User: How does this 71-residue minibinder sit on its target, the Enterococcus flavoprotein NrdI?

Target: MNLLYISISGNTRSFAKRIQQHSEIMHQENPDFPIIQLKEIHDNSPFEKEESPYFVSLPTYLEGGNGVDSGDQEILTQSMREYIEYAENAALCLGVIGSGNKNFGHQYCLTAKQYAAQFDVPVVADFELRGNQKEIEQIYQKLATIWFNHETTNKK

Starting design: NNGMTPEETGEYVLANVQRYTVEQILDYAGEAIRTIESSPDPALVASAREGLPFLVEAYKIAREARRRAAQ

Backbone model:
Amino acid sequence: MNLLYISISGNTRSFAKRIQQHSEIMHQENPDFPIIQLKEIHDNSPFEKEESPYFVSLPTYLEGGNGVDSGDQEILTQSMREYIEYAENAALCLGVIGSGNKNFGHQYCLTAKQYAAQFDVPVVADFELRGNQKEIEQIYQKLATIWFNHETTNKK
Amino acid sequence: NNGMTPEETGEYVLANVQRYTVEQILDYAGEAIRTIESSPDPALVASAREGLPFLVEAYKIAREARRRAAQ
């Protein structure tokens, strides 16, 4: 189960590493639970054609607007959007995980909502900053459920 | 680190943007964001909030320059 992520301040990288570690524990307890495979997208990452389904995790950085669907412009994370747009990569995206700060009101996790709308995928989950252990466990269960449903529906 | 505040660092990076890679500018932006999110020092937080827009502008300039160089 592939998780692509972009991290600016380190919070998303911390989340990604901890949910991956949790996936190993789940798999050890029951081999039917998928292990998460991580890929960090950097601004200088080469564009590569993805060959398997993946989830995306990203932070929220915006300029302009007020959090109401117009004027809010993604900043700092455009490399992830461009990576998903490359070749047929968008067709393999199963969903997005957003992070943010709830003090931003309407802009909370708005970048993940923008990605979900652009790529026609669900916002699977959201969390503040790097996420706590309870959030890690709950988000893993949501990812595994979507992945199993996708695998059983799309047998190829 | 060189005696500049976070605000002064942002201004300096923008004024000298041609000397930085996009990745270096993102590293500065990440540090400013960590300060805003985690520092207990309100003067440091305020300075980082003032500096961050300069880093965002520098990031846009550097990305555009890299895109043009790839043509």

Model: It docks through its second and third helices. Binder Leu26, Ala29, Val56 and Tyr59 cover target Ile75 and Leu76, binder Ile33 rests against target Ser9 and Tyr61, and binder Lys60, Arg63 and Arg66 pair with acidic target residues. All structures and binding effects here are computed, not measured. Each variant edits the template, meaning the best binder so far.

User: Tyr59, on helix 3, lies against target Leu76 and hydrogen-bonds to target Gln78. Would you agree or disagree that Tyr59→Val makes a better binder?

Model: Disagree; it is predicted to be about equal, so the template stays. Valine only grazes target Ile75 and Leu76, suggesting that the ring and its hydrogen bond are dispensable here.

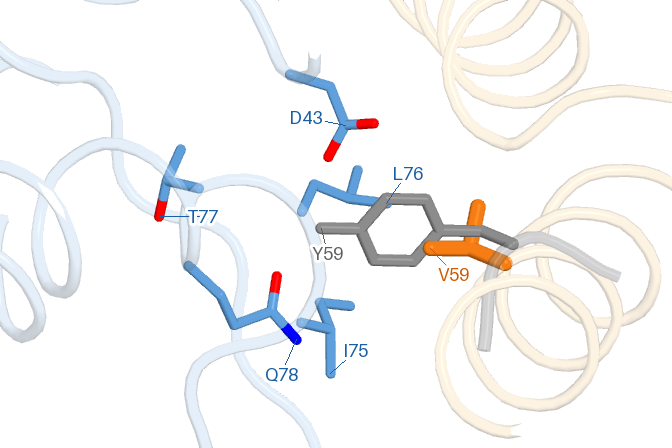
Tyr59→Val, with the old side chain gray, the new one orange, and target residues including Ile75, Leu76 and Gln78 blue. Each close-up shows one of several predicted models, with close polar atoms joined by dashes; the text goes by what most predictions agree on, which may be fewer bonds.

User: Glu23, on helix 2, hydrogen-bonds to target Asn44. Should Glu23→Arg be considered a downgrade?

Model: No, a predicted upgrade, and it enters the template. Arginine just brushes target His42 and Asp43, while binder Lys60 gains packing against target Glu63. The benefit may come from removing a negative charge near target Asp43.

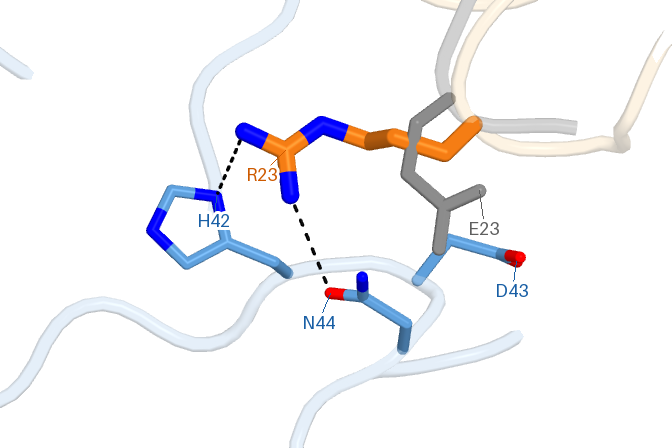
Glu23→Arg beside target His42, Asp43 and Asn44.

User: Glu37, on helix 2, hydrogen-bonds to target Asn11 and touches target Leu129. Arg63, on helix 3, meets target Gln78 and forms a salt bridge with target Glu82. Are Glu37→Leu and Arg63→Gln together likely to make the binder stickier?

Model: No, it is predicted to be far less sticky, and neither edit is kept. No reliable docked arrangement emerges. Losing two polar anchors could be responsible, but their effects cannot be separated.

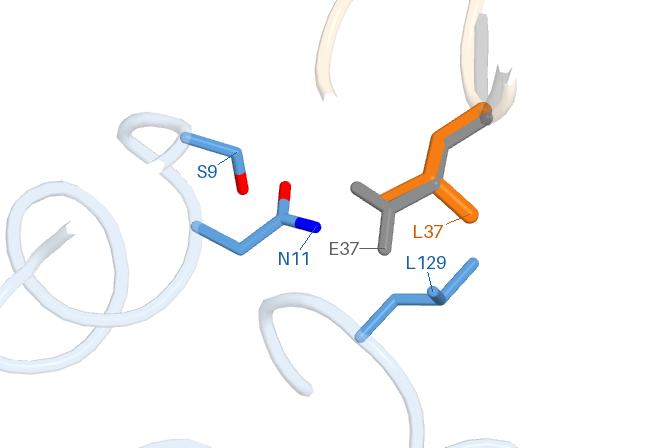
Glu37→Leu, overlaid on the earlier pose, near target Ser9, Asn11 and Leu129.

User: Leu26, on helix 2, rests against target Asp43 and Leu76. Does Leu26→Thr favor binding or disfavor it?

Model: It strongly favors it in the predictions, and joins the template. Threonine contacts target Ile8 and hydrogen-bonds to target Asp43. Binder Arg23 gains contact with target Asn44, though binder Arg66 loses its salt bridge to target Asp43. A small side chain bearing both methyl and hydroxyl groups probably suits this partly greasy, partly polar spot.

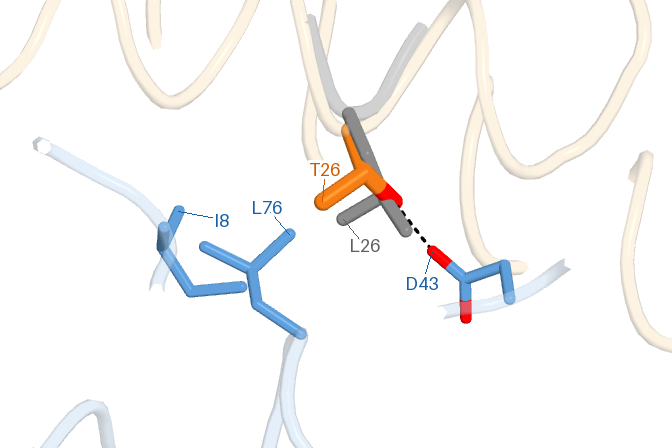
Leu26→Thr among target Ile8, Asp43 and Leu76.

User: Arg23 now hydrogen-bonds to target His42 and touches target Asn44. How would you describe the impact of Arg23→Glu?

Model: Negative, by prediction, so arginine stays. Glutamate recovers its hydrogen bond to target Asn44 but loses target His42, and plausibly brings back repulsion from target Asp43.

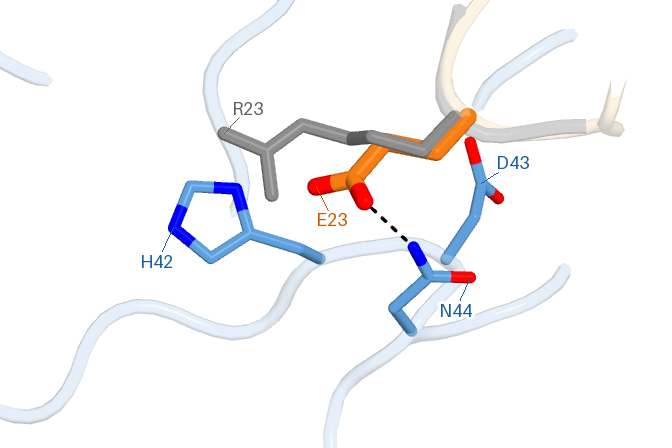
Arg23→Glu beside target His42, Asp43 and Asn44.

User: Suppose I claim that Arg23→His, at that same contact with target His42 and Asn44, binds better. Agree or disagree?

Model: Disagree; modelled binding is about equal, and the template is unchanged. Histidine nestles against target His42, Asp43 and Asn44. Since it is usually neutral, avoiding an acid here seems to matter more than supplying a positive charge.

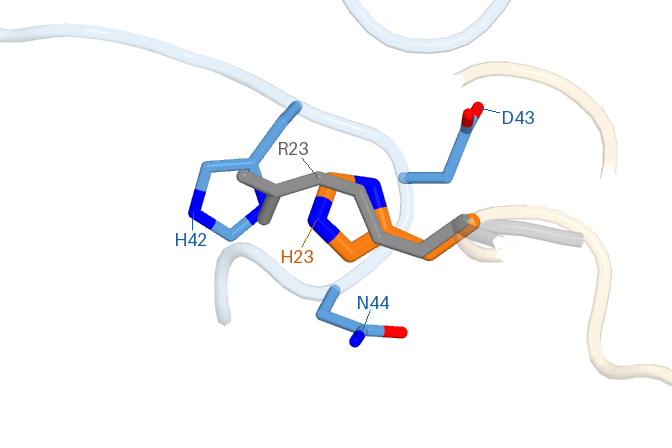
Arg23→His beside target His42, Asp43 and Asn44.

User: Gly30, on helix 2, makes glancing contact with target Ile8 and Ser9. Is Gly30→Ser a downgrade?

Model: Yes, a large predicted downgrade, so glycine remains. Serine presses against target Ile8 and hydrogen-bonds to its backbone, but binder Thr26 loses contact with that residue. Even a small side chain may keep the helix from seating closely.

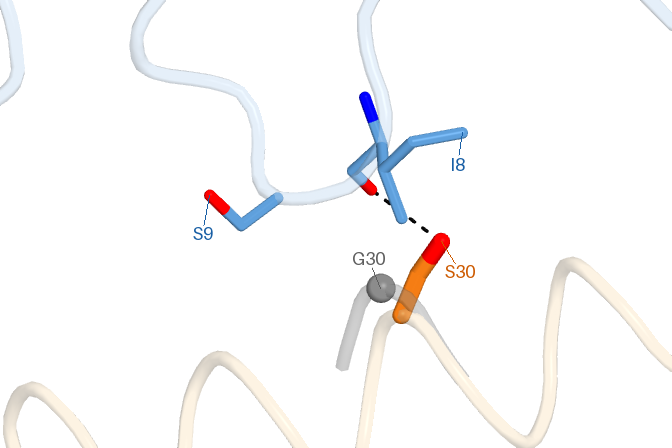
Gly30→Ser facing target Ile8 and Ser9.

User: Glu37 still hydrogen-bonds to target Asn11. Is Glu37→Trp likely to make the binder stickier?

Model: No, it is expected to be less sticky, and the edit is dropped. Tryptophan lies against target Asn101 and Leu129, but that packing apparently fails to repay the lost hydrogen bond.

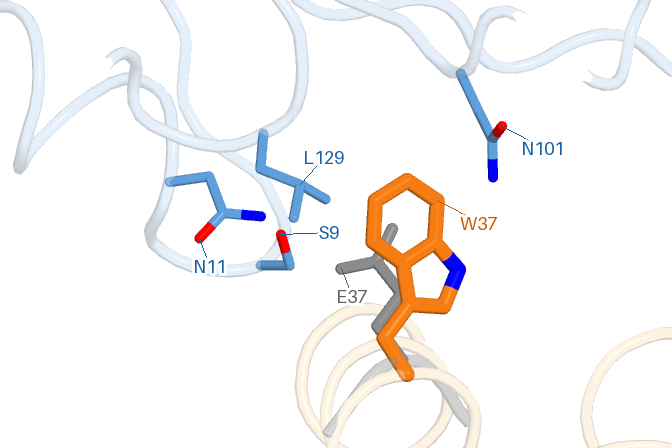
Glu37→Trp near target Ser9, Asn11, Asn101 and Leu129.

User: Gln18, on helix 1, has no lasting target contact, while Arg23 engages target His42 and Asn44. Does combining Gln18→Asp and Arg23→Glu favor binding or disfavor it?

Model: It disfavors predicted binding, so neither carries forward. Binder Asp18 also finds no partner, and binder Glu23 hydrogen-bonds to target His42 and Asn44. Glutamate alone is already unfavorable here, so its charge could account for the loss despite those bonds.

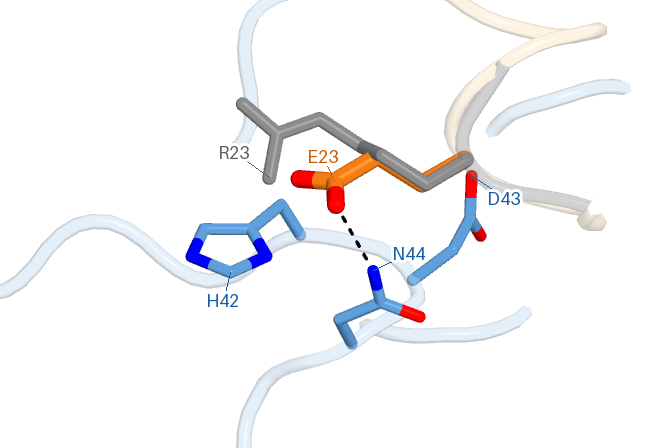
Arg23→Glu in the paired variant, beside target His42, Asp43 and Asn44.

User: Thr26 touches target Ile8 and hydrogen-bonds to target Asp43. What is the impact of Thr26→Lys?

Model: Strongly negative, as computed, so threonine stays. Lysine still touches target Ile8 and forms a salt bridge with target Asp43, but binder Tyr59 shifts from target Gln78 to target Asp43. Leucine also fares much worse than threonine, so this site probably lacks room for longer side chains, even with a complementary charge.

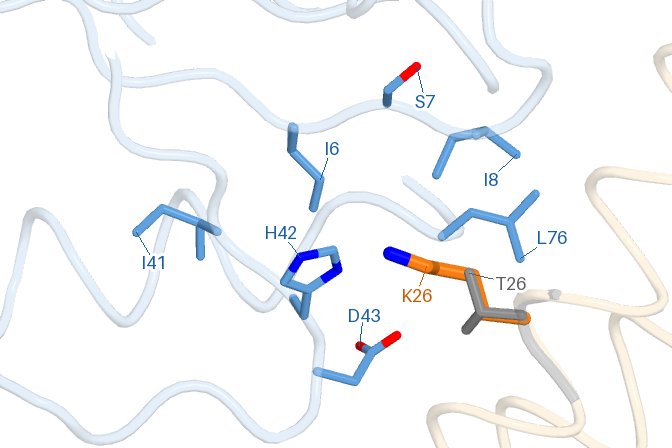
Thr26→Lys among target residues including Ile8, Asp43 and Leu76.

User: Neither Glu7, on helix 1, nor Asp27, on helix 2, consistently touches the target. Glu7→Lys plus Asp27→Glu makes a better binder: agree or disagree?

Model: Agree, it is predicted to bind better, and both edits enter the template. Neither new residue holds a target contact, so the contacts leave the gain unexplained. Overall charge or helix stability might contribute, but neither edit can be credited alone.

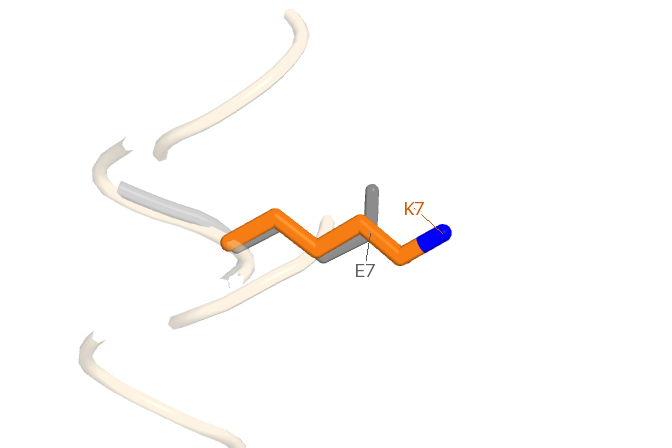
Glu7→Lys, with no target residue close enough to show.

User: Leu52, on helix 3, has no regular partner on the target. Would Leu52→Met count as a downgrade?

Model: No, essentially a lateral move in predicted binding, and leucine stays. Methionine skims target Leu76, probably too lightly to matter.

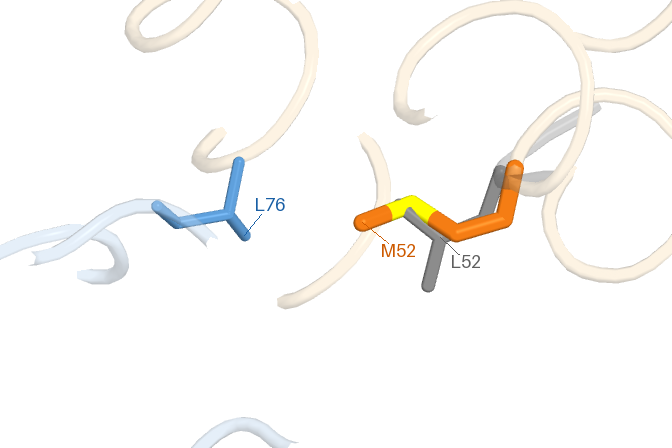
Leu52→Met near target Leu76.

User: Ser38, on helix 2, also lacks a stable target contact. Is Ser38→Leu likely to add stickiness?

Model: No, binding is expected to be about the same, so the template stands. Leucine likewise stays clear of the target, presumably leaving it nothing to bury against.

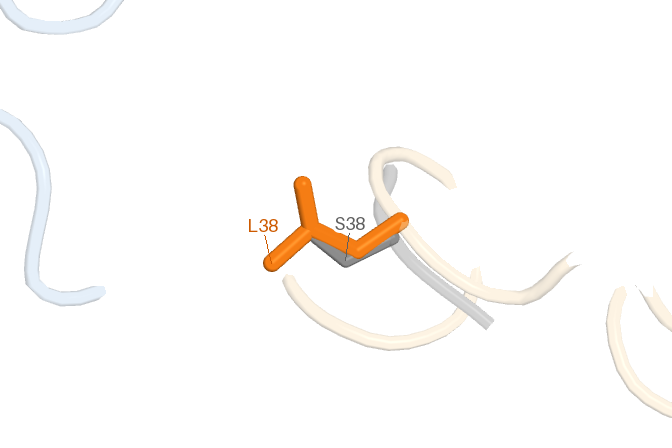
Ser38→Leu, with no target residue near enough to draw.

User: Arg63 lies against target Gln78 and pairs with target Glu82. Does Arg63→Ile favor binding or disfavor it?

Model: It disfavors it in the predictions, so arginine is retained. Isoleucine still touches target Gln78 but cannot form the salt bridge, a likely cause of the decline. Neighboring contacts shift too, with binder Tyr59 losing its original hydrogen bond to target Gln78 and bonding to that residue's backbone instead.

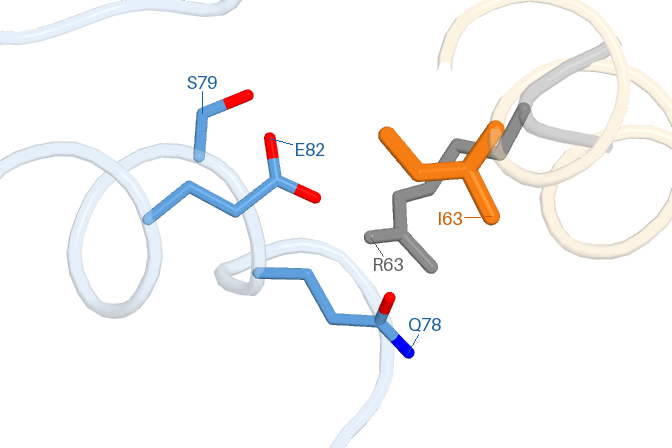
Arg63→Ile beside target Gln78, Ser79 and Glu82.

User: Pro53, on helix 3, makes no persistent target contact. How would you describe the impact of Pro53→Asp?

Model: Negligible, as modelled, and proline stays. Aspartate finds no partner either. Binder Arg63 comes near the similarly charged target Arg81, and binder Thr26 loses contact with target Ile8, apparently at little net cost.

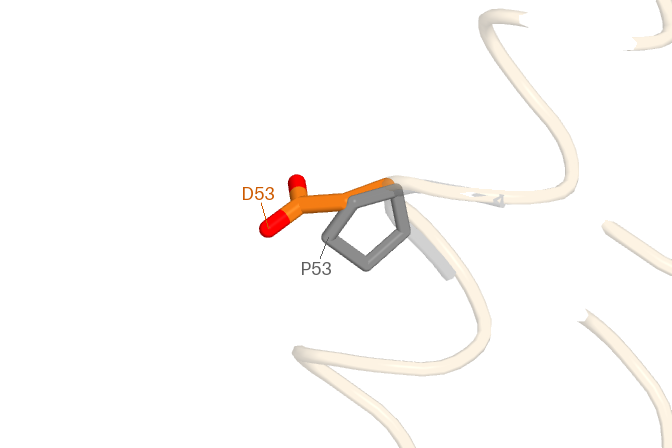
Pro53→Asp, with no target residue within drawing range.

User: Gly30 grazes target Ile8 and Ser9, and Arg63 engages target Gln78 and Glu82. Agree or disagree that Gly30→Ser with Arg63→Gln binds better?

Model: Disagree; it is predicted to bind far worse, and neither edit is adopted. Serine again bonds to the backbone of target Ile8, while glutamine trades the salt bridge for hydrogen bonds to target Gln78 and Glu82. Binder Arg34 loses its bond to target Ser9. Serine alone is very costly, so glutamine's share is uncertain.

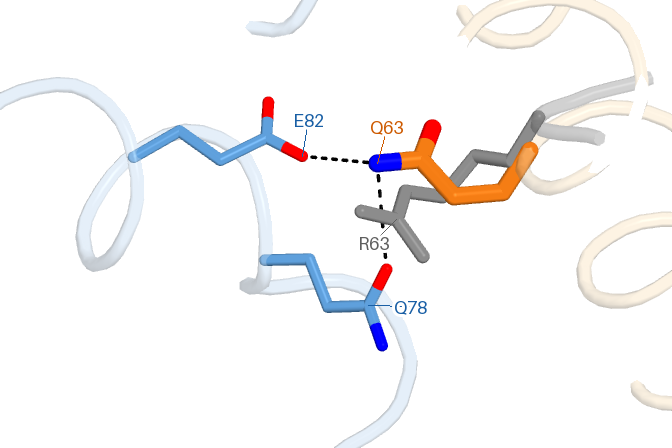
Arg63→Gln beside target Gln78 and Glu82.

User: Which design comes out best overall?

Model: The template carrying Glu7→Lys, Glu23→Arg, Leu26→Thr and Asp27→Glu. Its interface is confidently modelled, and it is predicted to bind far better than the start.

Final design: NNGMTPKETGEYVLANVQRYTVRQITEYAGEAIRTIESSPDPALVASAREGLPFLVEAYKIAREARRRAAQ

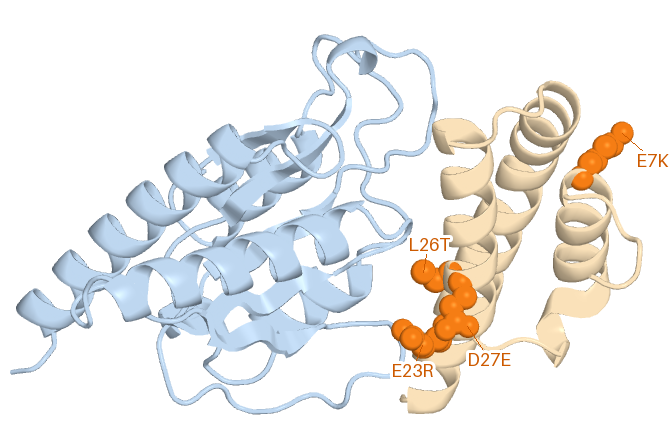
The final complex, with the target pale blue, the binder pale orange, and side chains that differ from the start as orange spheres.

User: What does this target want from a binder?

Model: On binder helix 2, the predictions favor a close fit with well-placed polar groups: arginine or histidine at 23 beside target His42, compact threonine at 26 between target Ile8 and Asp43, glycine at 30, and glutamate at 37 reaching target Asn11. On helix 3, they favor arginine at 63, paired with target Glu82.

Binder Ala29, Ile33 and Val56 supply nonpolar packing, and binder Lys60 pairs with target Glu63, though no variant tests them. Binder position 59 tolerates valine, while the edits at 38, 52 and 53 change little.

The predictions argue against an acid at binder position 23, a long side chain at 26, even serine at 30, and hydrophobic replacements at 37 or 63. A new hydrogen bond or salt bridge seems a poor trade when it disturbs the surrounding fit.